# Substitutions in an antibody Fv designed against a MoaD/ThiS family protein

Target, a MoaD/ThiS family protein from Methanothrix sp.: MRIRLRSFGSLRRYLGRDLMIEIDEGSLLRDVLLSLPEHERLLDGLKIRDDIYVLVNGRSVSDINTALNDGDEISIVPAIIGG

Starting Fv (H: marks heavy-chain and L: light-chain residues, numbered sequentially along each chain): VH: QVQLQQSGPGLVKPSGTLSLTCAVSGASIDDAPVWSWVRQSPGRGLEWIGGILFSELINYSPSLKSRVTMSVDQPKNQFSLHLTSVTAADTAVYYCARTGDEFAYWGQGTLVTVSS VL: DIQLTQSPSSLSVSVGDRVTITCRASQAIRRSLAWYQQKPGKAPKLLLYAASNLASGVPSRFSGSGSGTDFTLTISSLQPEDFATYYCQHGLLTTFFGGGTKVEIK

The two are predicted to dock like this:
């Protein structure tokens, strides 16, 4: 199946702007994320880092065991944490 | 300081188009992750209409998707809402907002009445 | 889609009371939940983000807790200015709101 990966803001330097990824049917979000170079910038162990948002088809996802479907779009967005 | 100033007509005829604009000052519209439109009808809660992520990714409420368009005017630092084929059910206070992380800024709200 | 269910829908309380409002997500959202306060005729105001972090300028009597599906907003000692409607919210782009909890004077 084919997955579109989009990265935003400062993450584009590490992940590029837009990628098409081919993976096996039944793959999970974590399979995509762990396959990326420098995935430690996105994950703290098996958790999405608190300073990262991951969207699947525009919806926020916190569980990396989320199942993916053919044609899904993953967006990776740096959070702005300040005050 | 970031401020959101709404503009647009408060009265729309049935079957017409509701059009609102949100002007942003104190920040570039490209600096924040999400710019949204939200509405609230009398006696109902908050209803998300749609949002624009980094002026690039737009998503709409499934219930409104067939009638709604949002856009960004980057040179004017503004974003807009268009809702077509309006009925009395679309009468509400409409808010623009910068949402997401810890920064939540809202426009003052615009009461839009759909009157036959 | 994610459903956010707030409880109760309304409360009648007195100044000084401890107030607890709950929000339940239909699926796990970890700590990705915000709380807003809205007074009549005004836009919502952010109180808490990421379940438990106070927004700038929000009094310390407001606190939040929860992870996964069950979240709580607590006002430790209600003040006169805290009579309002409270909403929970989830999502960065696609956004979901709870139905609201109206906190009114007894």
């Amino acid at each position: 199946m084919r997955i579109r990966l989009r990265s935003f803001g400062s993450l584009r330097r590490y992940l590029g702007r837009d990628l098409m990824i081919e993976i096996d049917e039944g793959s999970l979000l974590r399979d995509v994320l762990l396959s990326l170079p420098e995935h430690e910038r996105l994950l703290d162990g098996l958790k999405i880092r608190d300073d990262i948002y991951v969207l699947v088809n525009g919806r926020s996802v916190s569980d990396i065991n989320t199942a993916l479907n053919d044609g899904d779009e993953i967006s990776i967005v740096p959070a702005i944490i300040g005050g | 300081q970031v401020q959101l100033q709404q503009s647009g007509p408060g009265l729309v005829k049935p079957s017409g188009t509701l059009s609102l604009t949100c002007a942003v000052s104190g920040a570039s519209i490209d600096d924040a992750p999400v710019w949204s439109w939200v509405r609230q009808s009398p006696g109902r809660g908050l209803e998300w209409i749609g949002g624009i992520l980094f002026s690039e990714l737009i998503n709409y409420s499934p219930s409104l998707k067939s009638r709604v368009t949002m856009s960004v005017d980057q040179p004017k630092n503004q974003f807009s809402l268009h809702l077509t084929s309006v009925t009395a059910a679309d009468t509400a206070v409409y808010y623009c907002a910068r949402t997401g992380d810890e920064f939540a800024y809202w426009g003052q709200g615009t009461l839009v009445t759909v009157s036959s | 889609d994610i459903q956010l269910t707030q409880s109760p829908s309304s409360l009648s309380v007195s100044v000084g009371d401890r107030v607890t409002i709950t929000c339940r997500a239909s699926q796990a959202i970890r700590r990705s939940l915000a709380w807003y306060q809205q007074k009549p005729g005004k836009a919502p105001k952010l109180l808490l983000y990421a379940a438990s972090n106070l927004a700038s300028g929000v009094p310390s009597r407001f606190s939040g807790s929860g992870s996964g599906t069950d979240f709580t907003l607590t006002i430790s000692s209600l003040q006169p200015e805290d009579f309002a409607t409270y909403y929970c919210q989830h999502g960065l782009l696609t956004t979901f709101f709870g139905g609201g909890t109206k906190v009114e004077i007894k």

All structures and effects reported here are computed predictions, not measurements.

## Acidic residues of CDR-H2 and CDR-H3

Candidate H:p.Glu56Tyr has an unfavorable predicted effect on binding. H:Glu56, in CDR-H2, forms salt bridges with target Arg6, Arg12 and Arg17 and rests against Phe8. Tyrosine cannot balance that positive cluster, which may explain the loss, although the variant cannot be reliably placed on the target. The starting design is retained.

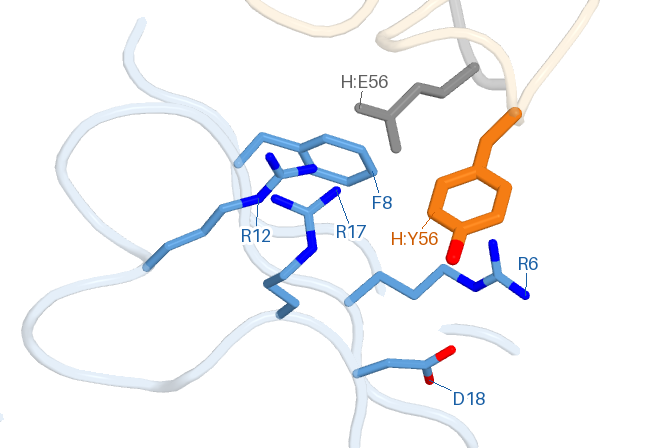
H:p.Glu56Tyr near target Arg6, Phe8, Arg12 and Arg17, with the old side chain gray, the new one orange and target residues blue. These views use one predicted model apiece and draw its polar contacts as dashes; the discussion ignores those that don't recur across predictions.

With H:p.Glu102Leu, the Fv is predicted to bind about as tightly as the best design so far. This CDR-H3 position gives up hydrogen bonds to the backbone of target Gly82 and Gly83 for nonpolar contact with Ala79. The exchange may roughly balance, and it is not adopted.

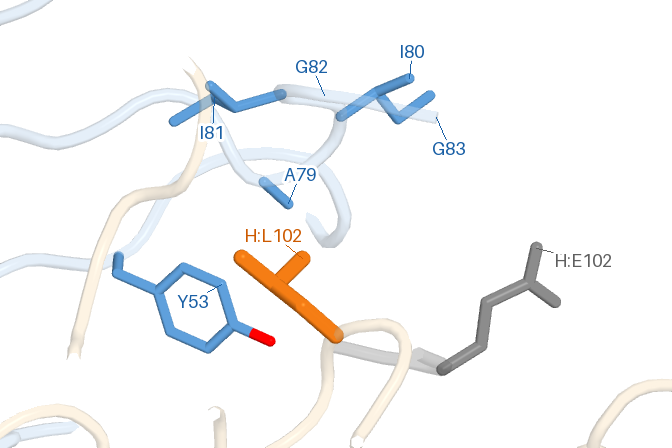
H:p.Glu102Leu beside target Tyr53 and the segment from Ala79 to Gly83.

In the model, H:p.Glu56Ala appears to leave the Fv worse at binding. Alanine removes the carboxylate that pairs with the target arginines, and no dependable binding geometry emerges. Since both a small and a large neutral replacement fare worse, the missing charge is the likely common cause. Glutamate stays.

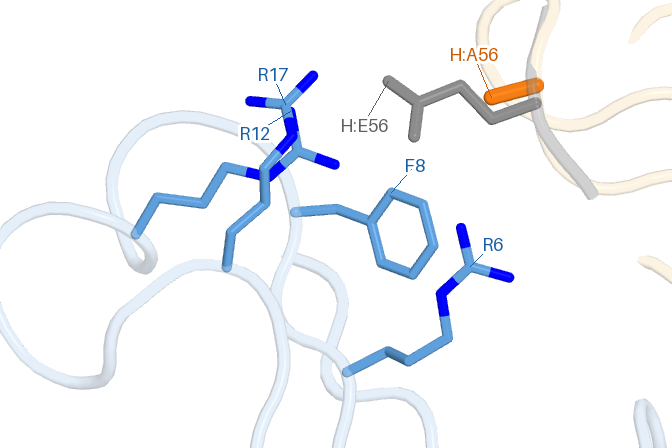
H:p.Glu56Ala laid onto the earlier design's pose, with target Arg6, Phe8, Arg12 and Arg17.

For H:p.Asp101Gly, the computed effect on binding is about neutral. H:Asp101 in CDR-H3 lies against target Ile80 and Ile81, whereas glycine only grazes Ile81. The aspartate side chain seems to contribute little in this design, but it is left in place.

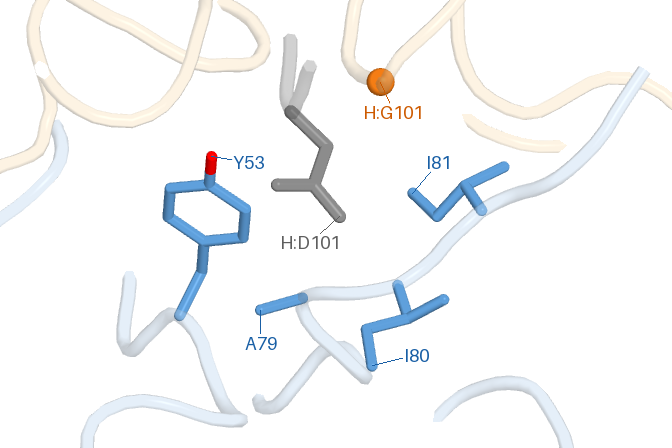
H:p.Asp101Gly with target Tyr53, Ala79, Ile80 and Ile81.

## Light-chain loops along target Gly58 to Ser62

The next candidate is L:p.Ala28Glu/L:p.Ile29Ala/L:p.Leu92His/L:p.Thr94Lys, and it is predicted to bind more loosely than the best design so far. Before substitution, L:Ala28 and L:Ile29 in CDR-L1 only brush target Ser62. In CDR-L3, L:Leu92 contacts target Tyr53 and Val77, while L:Thr94 hydrogen-bonds to the target Gly58 backbone and lies against Arg59.

The variant's placement is uncertain. Histidine may suit the nonpolar patch poorly, and lysine may be repelled by target Arg59, but neither effect is isolated. None of these substitutions is kept.

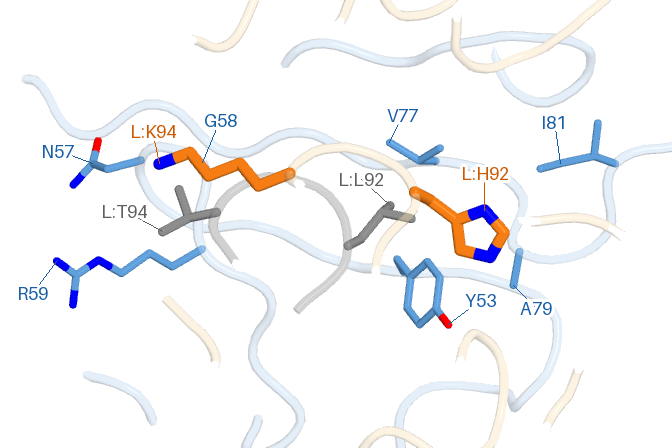
L:p.Leu92His/L:p.Thr94Lys with target Tyr53, Gly58, Arg59 and Val77.

## Around target Tyr53 and Ile80

As modelled, H:p.Asp101Tyr leaves binding about where it was. The ring contacts target Tyr53 and Ala79 instead of Ile80 and Ile81, and L:Arg30 gains contact with target Ile48. The rearrangement brings no evident advantage and is not carried forward.

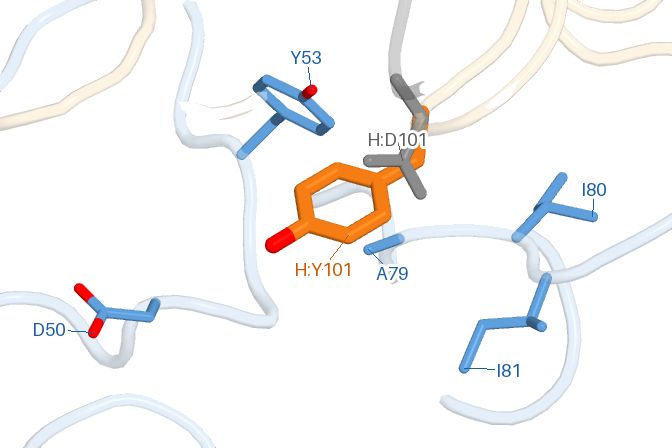
H:p.Asp101Tyr with target Asp50, Tyr53, Ala79, Ile80 and Ile81.

Candidate H:p.Pro33Ala has a strongly favorable predicted effect on binding and becomes the best design so far. The CDR-H1 proline sits against target Ile80, which alanine scarcely reaches, so the new contacts arise elsewhere. H:Asn59 and H:Arg98 gain hydrogen bonds to the backbones of target Asn57 and Gly83, respectively, and H:Asp101 meets target Tyr53, although H:Leu53 loses contact with target Phe8. Removing the rigid proline ring may let neighboring loops settle more favorably.

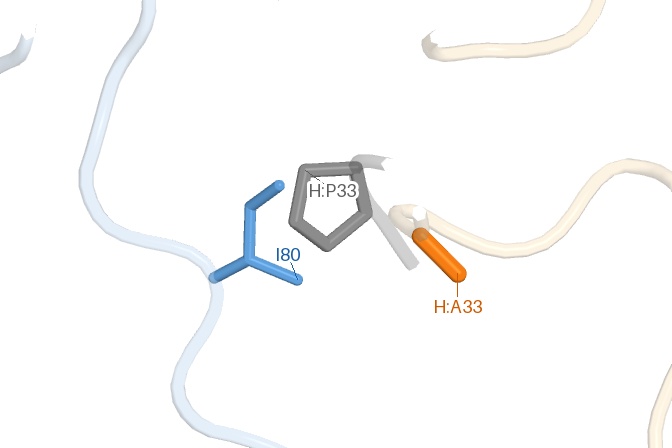
H:p.Pro33Ala beside target Ile80.

With H:p.Ala33Ile/H:p.Leu57Arg/H:p.Asn59Asp/L:p.Leu92Ile, the Fv is expected to bind far more loosely than the best design so far. In that design, H:Ala33 is near target Ile80, H:Leu57 meets target Phe8, H:Asn59 bonds to the target Asn57 backbone, and L:Leu92 covers target Tyr53, Leu55 and Val77.

No trustworthy arrangement is obtained for the variant. Added bulk at H:Ala33 or loss of the amide donor of H:Asn59 could contribute, but the causes cannot be separated. The candidate is dropped.

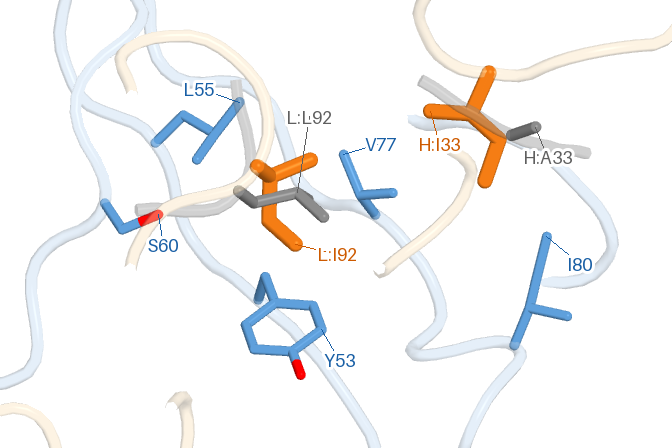
L:p.Leu92Ile/H:p.Ala33Ile with target Tyr53, Leu55, Val77 and Ile80.

In the model, H:p.Asp101Asn appears to make binding neither better nor worse. With H:Ala33 present, the aspartate hydrogen-bonds to target Tyr53 and the Ile80 backbone, and nestles against both residues and Ala79. The similarly shaped asparagine preserves all of this, suggesting that the charge is dispensable. The design keeps aspartate at this step.

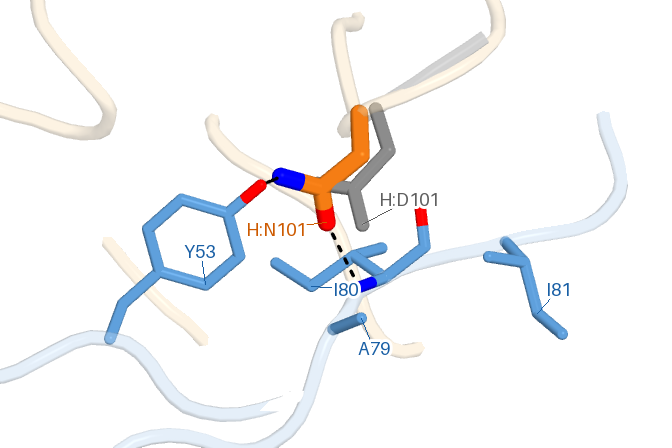
H:p.Asp101Asn with target Tyr53, Ala79, Ile80 and Ile81.

For H:p.Glu56Asp/H:p.Glu102Phe/H:p.Tyr105His/L:p.Leu92Phe, the computed effect on binding is strongly unfavorable. The shorter H:Asp56 keeps the salt bridge to target Arg6 but loses Arg12, Arg17 and Phe8. H:His105 only skims target Gly83, against which the tyrosine rests, and H:Asn59 and H:Arg98 lose their bonds to the target backbone.

H:Phe102 adds contact with target Gly82, while L:Phe92 reaches target Ile80 but loses a backbone hydrogen bond to Ser60. The extra packing apparently fails to offset the lost polar interactions, though no single substitution can be blamed. None is retained.

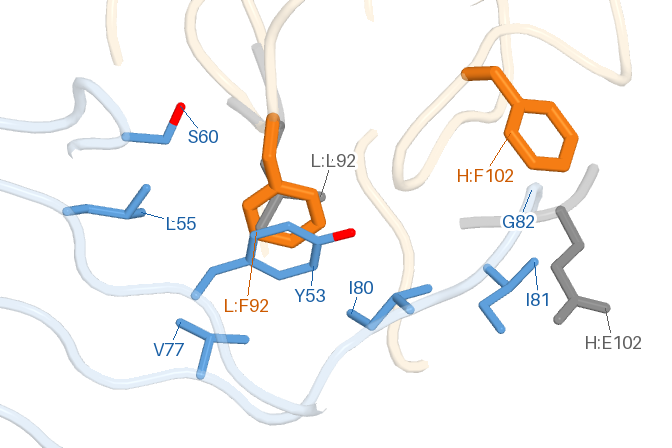
L:p.Leu92Phe/H:p.Glu102Phe with target Tyr53, Leu55, Val77, Ile80, Ile81 and Gly82.

## CDR-L1 and the surrounding loops

The next substitution is L:p.Ser32Glu, and the resulting Fv is predicted to bind more tightly than the best design so far. The CDR-L1 serine has no persistent target contact, whereas the longer glutamate lies against target Tyr53 and hydrogen-bonds to Ser60. Nearby, L:Arg30 gains packing against target Ile48 and bonds to the Arg49 and Ile52 backbones. The added reach plausibly anchors the loop, and L:Glu32 is carried forward.

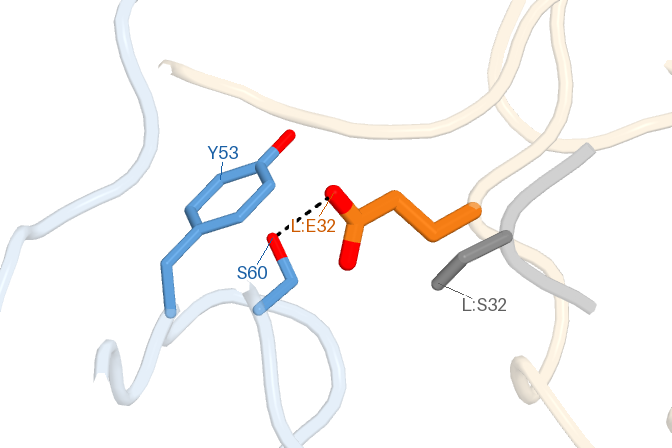
L:p.Ser32Glu with target Tyr53 and Ser60.

As modelled, H:p.Ala32Val/H:p.Leu57Arg/L:p.Glu32Asn/L:p.Leu92Ile leaves the Fv far worse at binding. H:Val32 makes fuller contact with target Ile80, and H:Arg57 forms a salt bridge with target Glu73 while approaching the like-charged Arg6. However, L:Asn32 has only marginal contact with target Tyr53 and Ser60, and L:Ile92 lacks the leucine's backbone bond to target Ser60. L:Arg30 and H:Arg98 also lose contacts. Weaker light-chain anchoring is one possible explanation, and the combination is discarded.

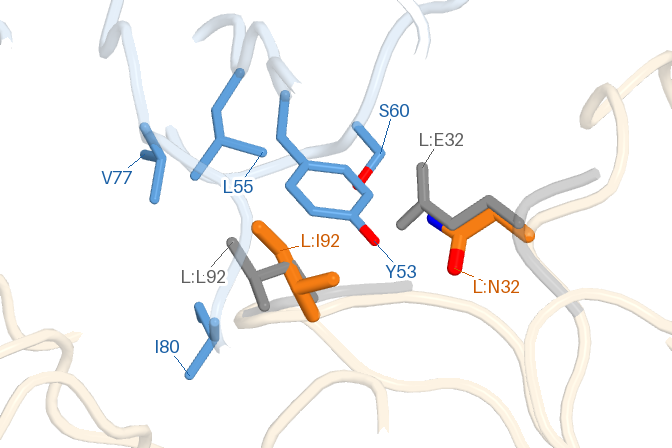
L:p.Leu92Ile/L:p.Glu32Asn with target Tyr53, Leu55, Ser60 and Val77.

Candidate H:p.Ala32Gly/L:p.Arg30Val/L:p.Leu92Met/L:p.Phe96Trp has a strongly unfavorable predicted effect on binding and is set aside. H:Ala32 and L:Phe96 only graze the target, while L:Leu92 fits against target Tyr53, Val77 and Ile80. L:Arg30 hydrogen-bonds to the backbone of target Ile48, Arg49 and Ile52, which a valine side chain cannot do. That loss may matter, but the substitutions come together and the variant's contacts cannot be assigned reliably.

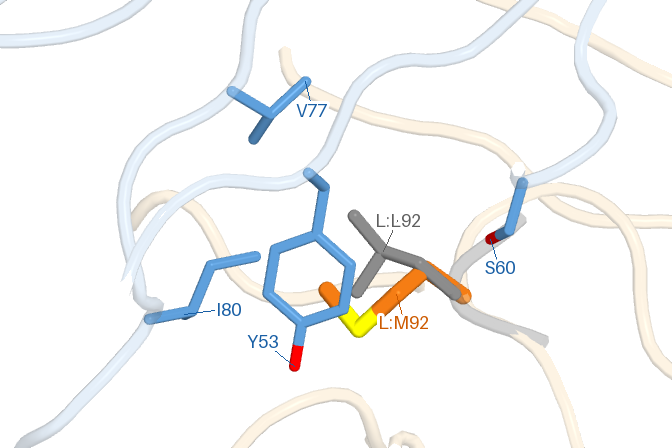
L:p.Leu92Met laid onto the earlier design's pose, with target Tyr53, Ser60, Val77 and Ile80.

## Contacts at target Glu73, Gly82, Gly58 and Ser62

With H:p.Leu57Lys/H:p.Asp101Asn/H:p.Glu102Asn/L:p.Thr94Val, the Fv is expected to bind more tightly than the best design so far, and all four substitutions are kept. Where leucine makes only glancing contacts, H:Lys57 forms a salt bridge with target Glu73 and lies along Phe8 and Ser75, despite the nearby positive Arg6. H:Asn101 preserves the aspartate's contacts, and H:Asn102 adds a hydrogen bond to the target Gly82 backbone.

L:Val94 loses the threonine's side-chain bond to target Gly58 but keeps the main-chain bond and rests against Gly58 and Arg59. The gain belongs to the group, although H:p.Asp101Asn alone is about neutral in an earlier design.

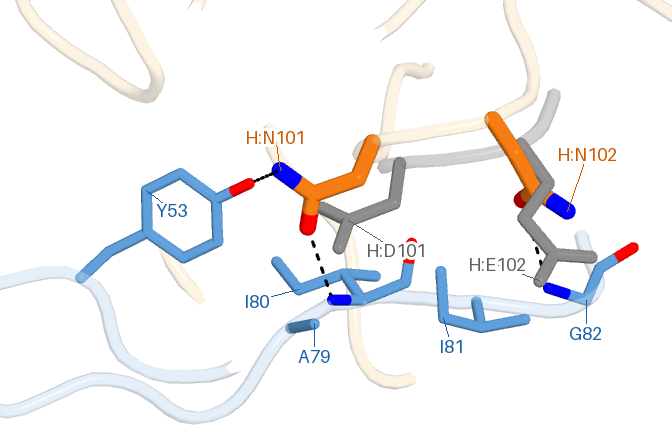
H:p.Asp101Asn/H:p.Glu102Asn with target Tyr53 and the segment from Ala79 to Gly82.

In the model, L:p.Val94Gly appears to leave the Fv far worse at binding. Glycine retains neither the packing against target Gly58 and Arg59 nor the main-chain hydrogen bond. H:Asn59, L:Ala28 and L:Arg30 also lose hydrogen bonds to the target. A β-branched residue such as valine or threonine probably holds CDR-L3 in a shape that flexible glycine does not maintain. Valine stays.

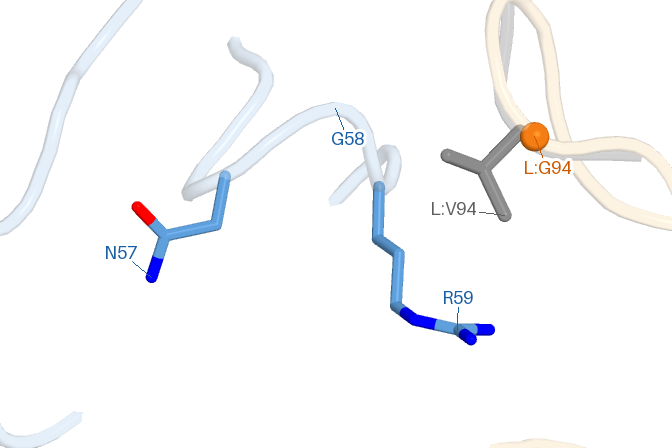
L:p.Val94Gly with target Asn57, Gly58 and Arg59.

For L:p.Ala28Leu, the computed effect on binding is about neutral. Both residues bond to target Ser62 through their own backbone, so the larger side chain seems to add little. L:Arg30 exchanges its bonds to the target Arg49 and Ile52 backbones for a salt bridge with Asp50. Alanine is retained.

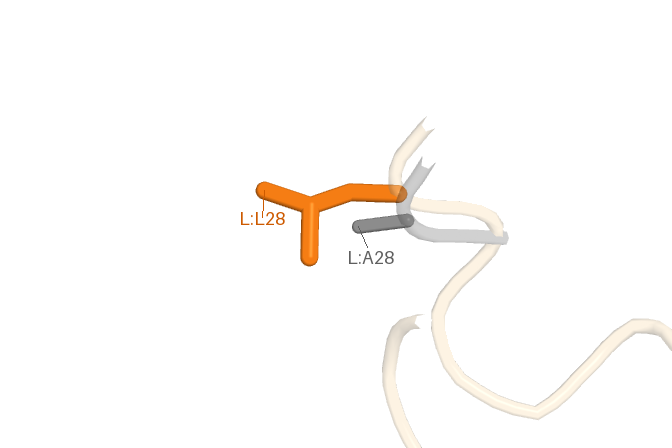
L:p.Ala28Leu, with no target residue close enough to be drawn.

## The whole interface

The best design overall carries H:p.Pro33Ala/H:p.Leu57Lys/H:p.Asp101Asn/H:p.Glu102Asn/L:p.Ser32Glu/L:p.Thr94Val. It is predicted to bind far better than the starting Fv, with a confidently modelled interface.

Final Fv: VH: QVQLQQSGPGLVKPSGTLSLTCAVSGASIDDAAVWSWVRQSPGRGLEWIGGILFSEKINYSPSLKSRVTMSVDQPKNQFSLHLTSVTAADTAVYYCARTGNNFAYWGQGTLVTVSS VL: DIQLTQSPSSLSVSVGDRVTITCRASQAIRRELAWYQQKPGKAPKLLLYAASNLASGVPSRFSGSGSGTDFTLTISSLQPEDFATYYCQHGLLVTFFGGGTKVEIK

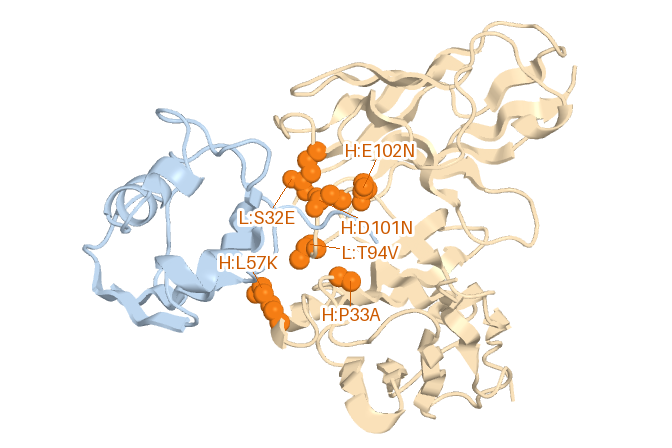
The final complex, with the target pale blue, the binder pale orange and side chains that differ from the start as orange spheres.

On the heavy chain, the predictions favor a long acidic side chain, H:Glu56, facing target Arg12 and Arg17, with nonpolar H:Leu53 and H:Phe54 over target Phe8. They strongly prefer H:Ala33 to proline. H:Arg98, H:Asn101 and H:Asn102 hydrogen-bond to the backbone of the target's tail, from Ile80 to Gly83, while H:Phe103 packs along it. The sites of H:Asn101 and H:Asn102 tolerate quite different side chains in the starting design. H:Lys57 pairs with target Glu73, though it is supported only in combination.

On the light chain, they favor long polar side chains at L:Arg30 and L:Glu32, nonpolar L:Leu92 against target Tyr53 and Val77, and a β-branched residue such as L:Val94 beside target Gly58. They argue against neutral replacements for H:Glu56 and against glycine in place of L:Val94. Replacing L:Leu92 also calls for caution: every candidate that does so is predicted to bind worse, although each carries other substitutions too.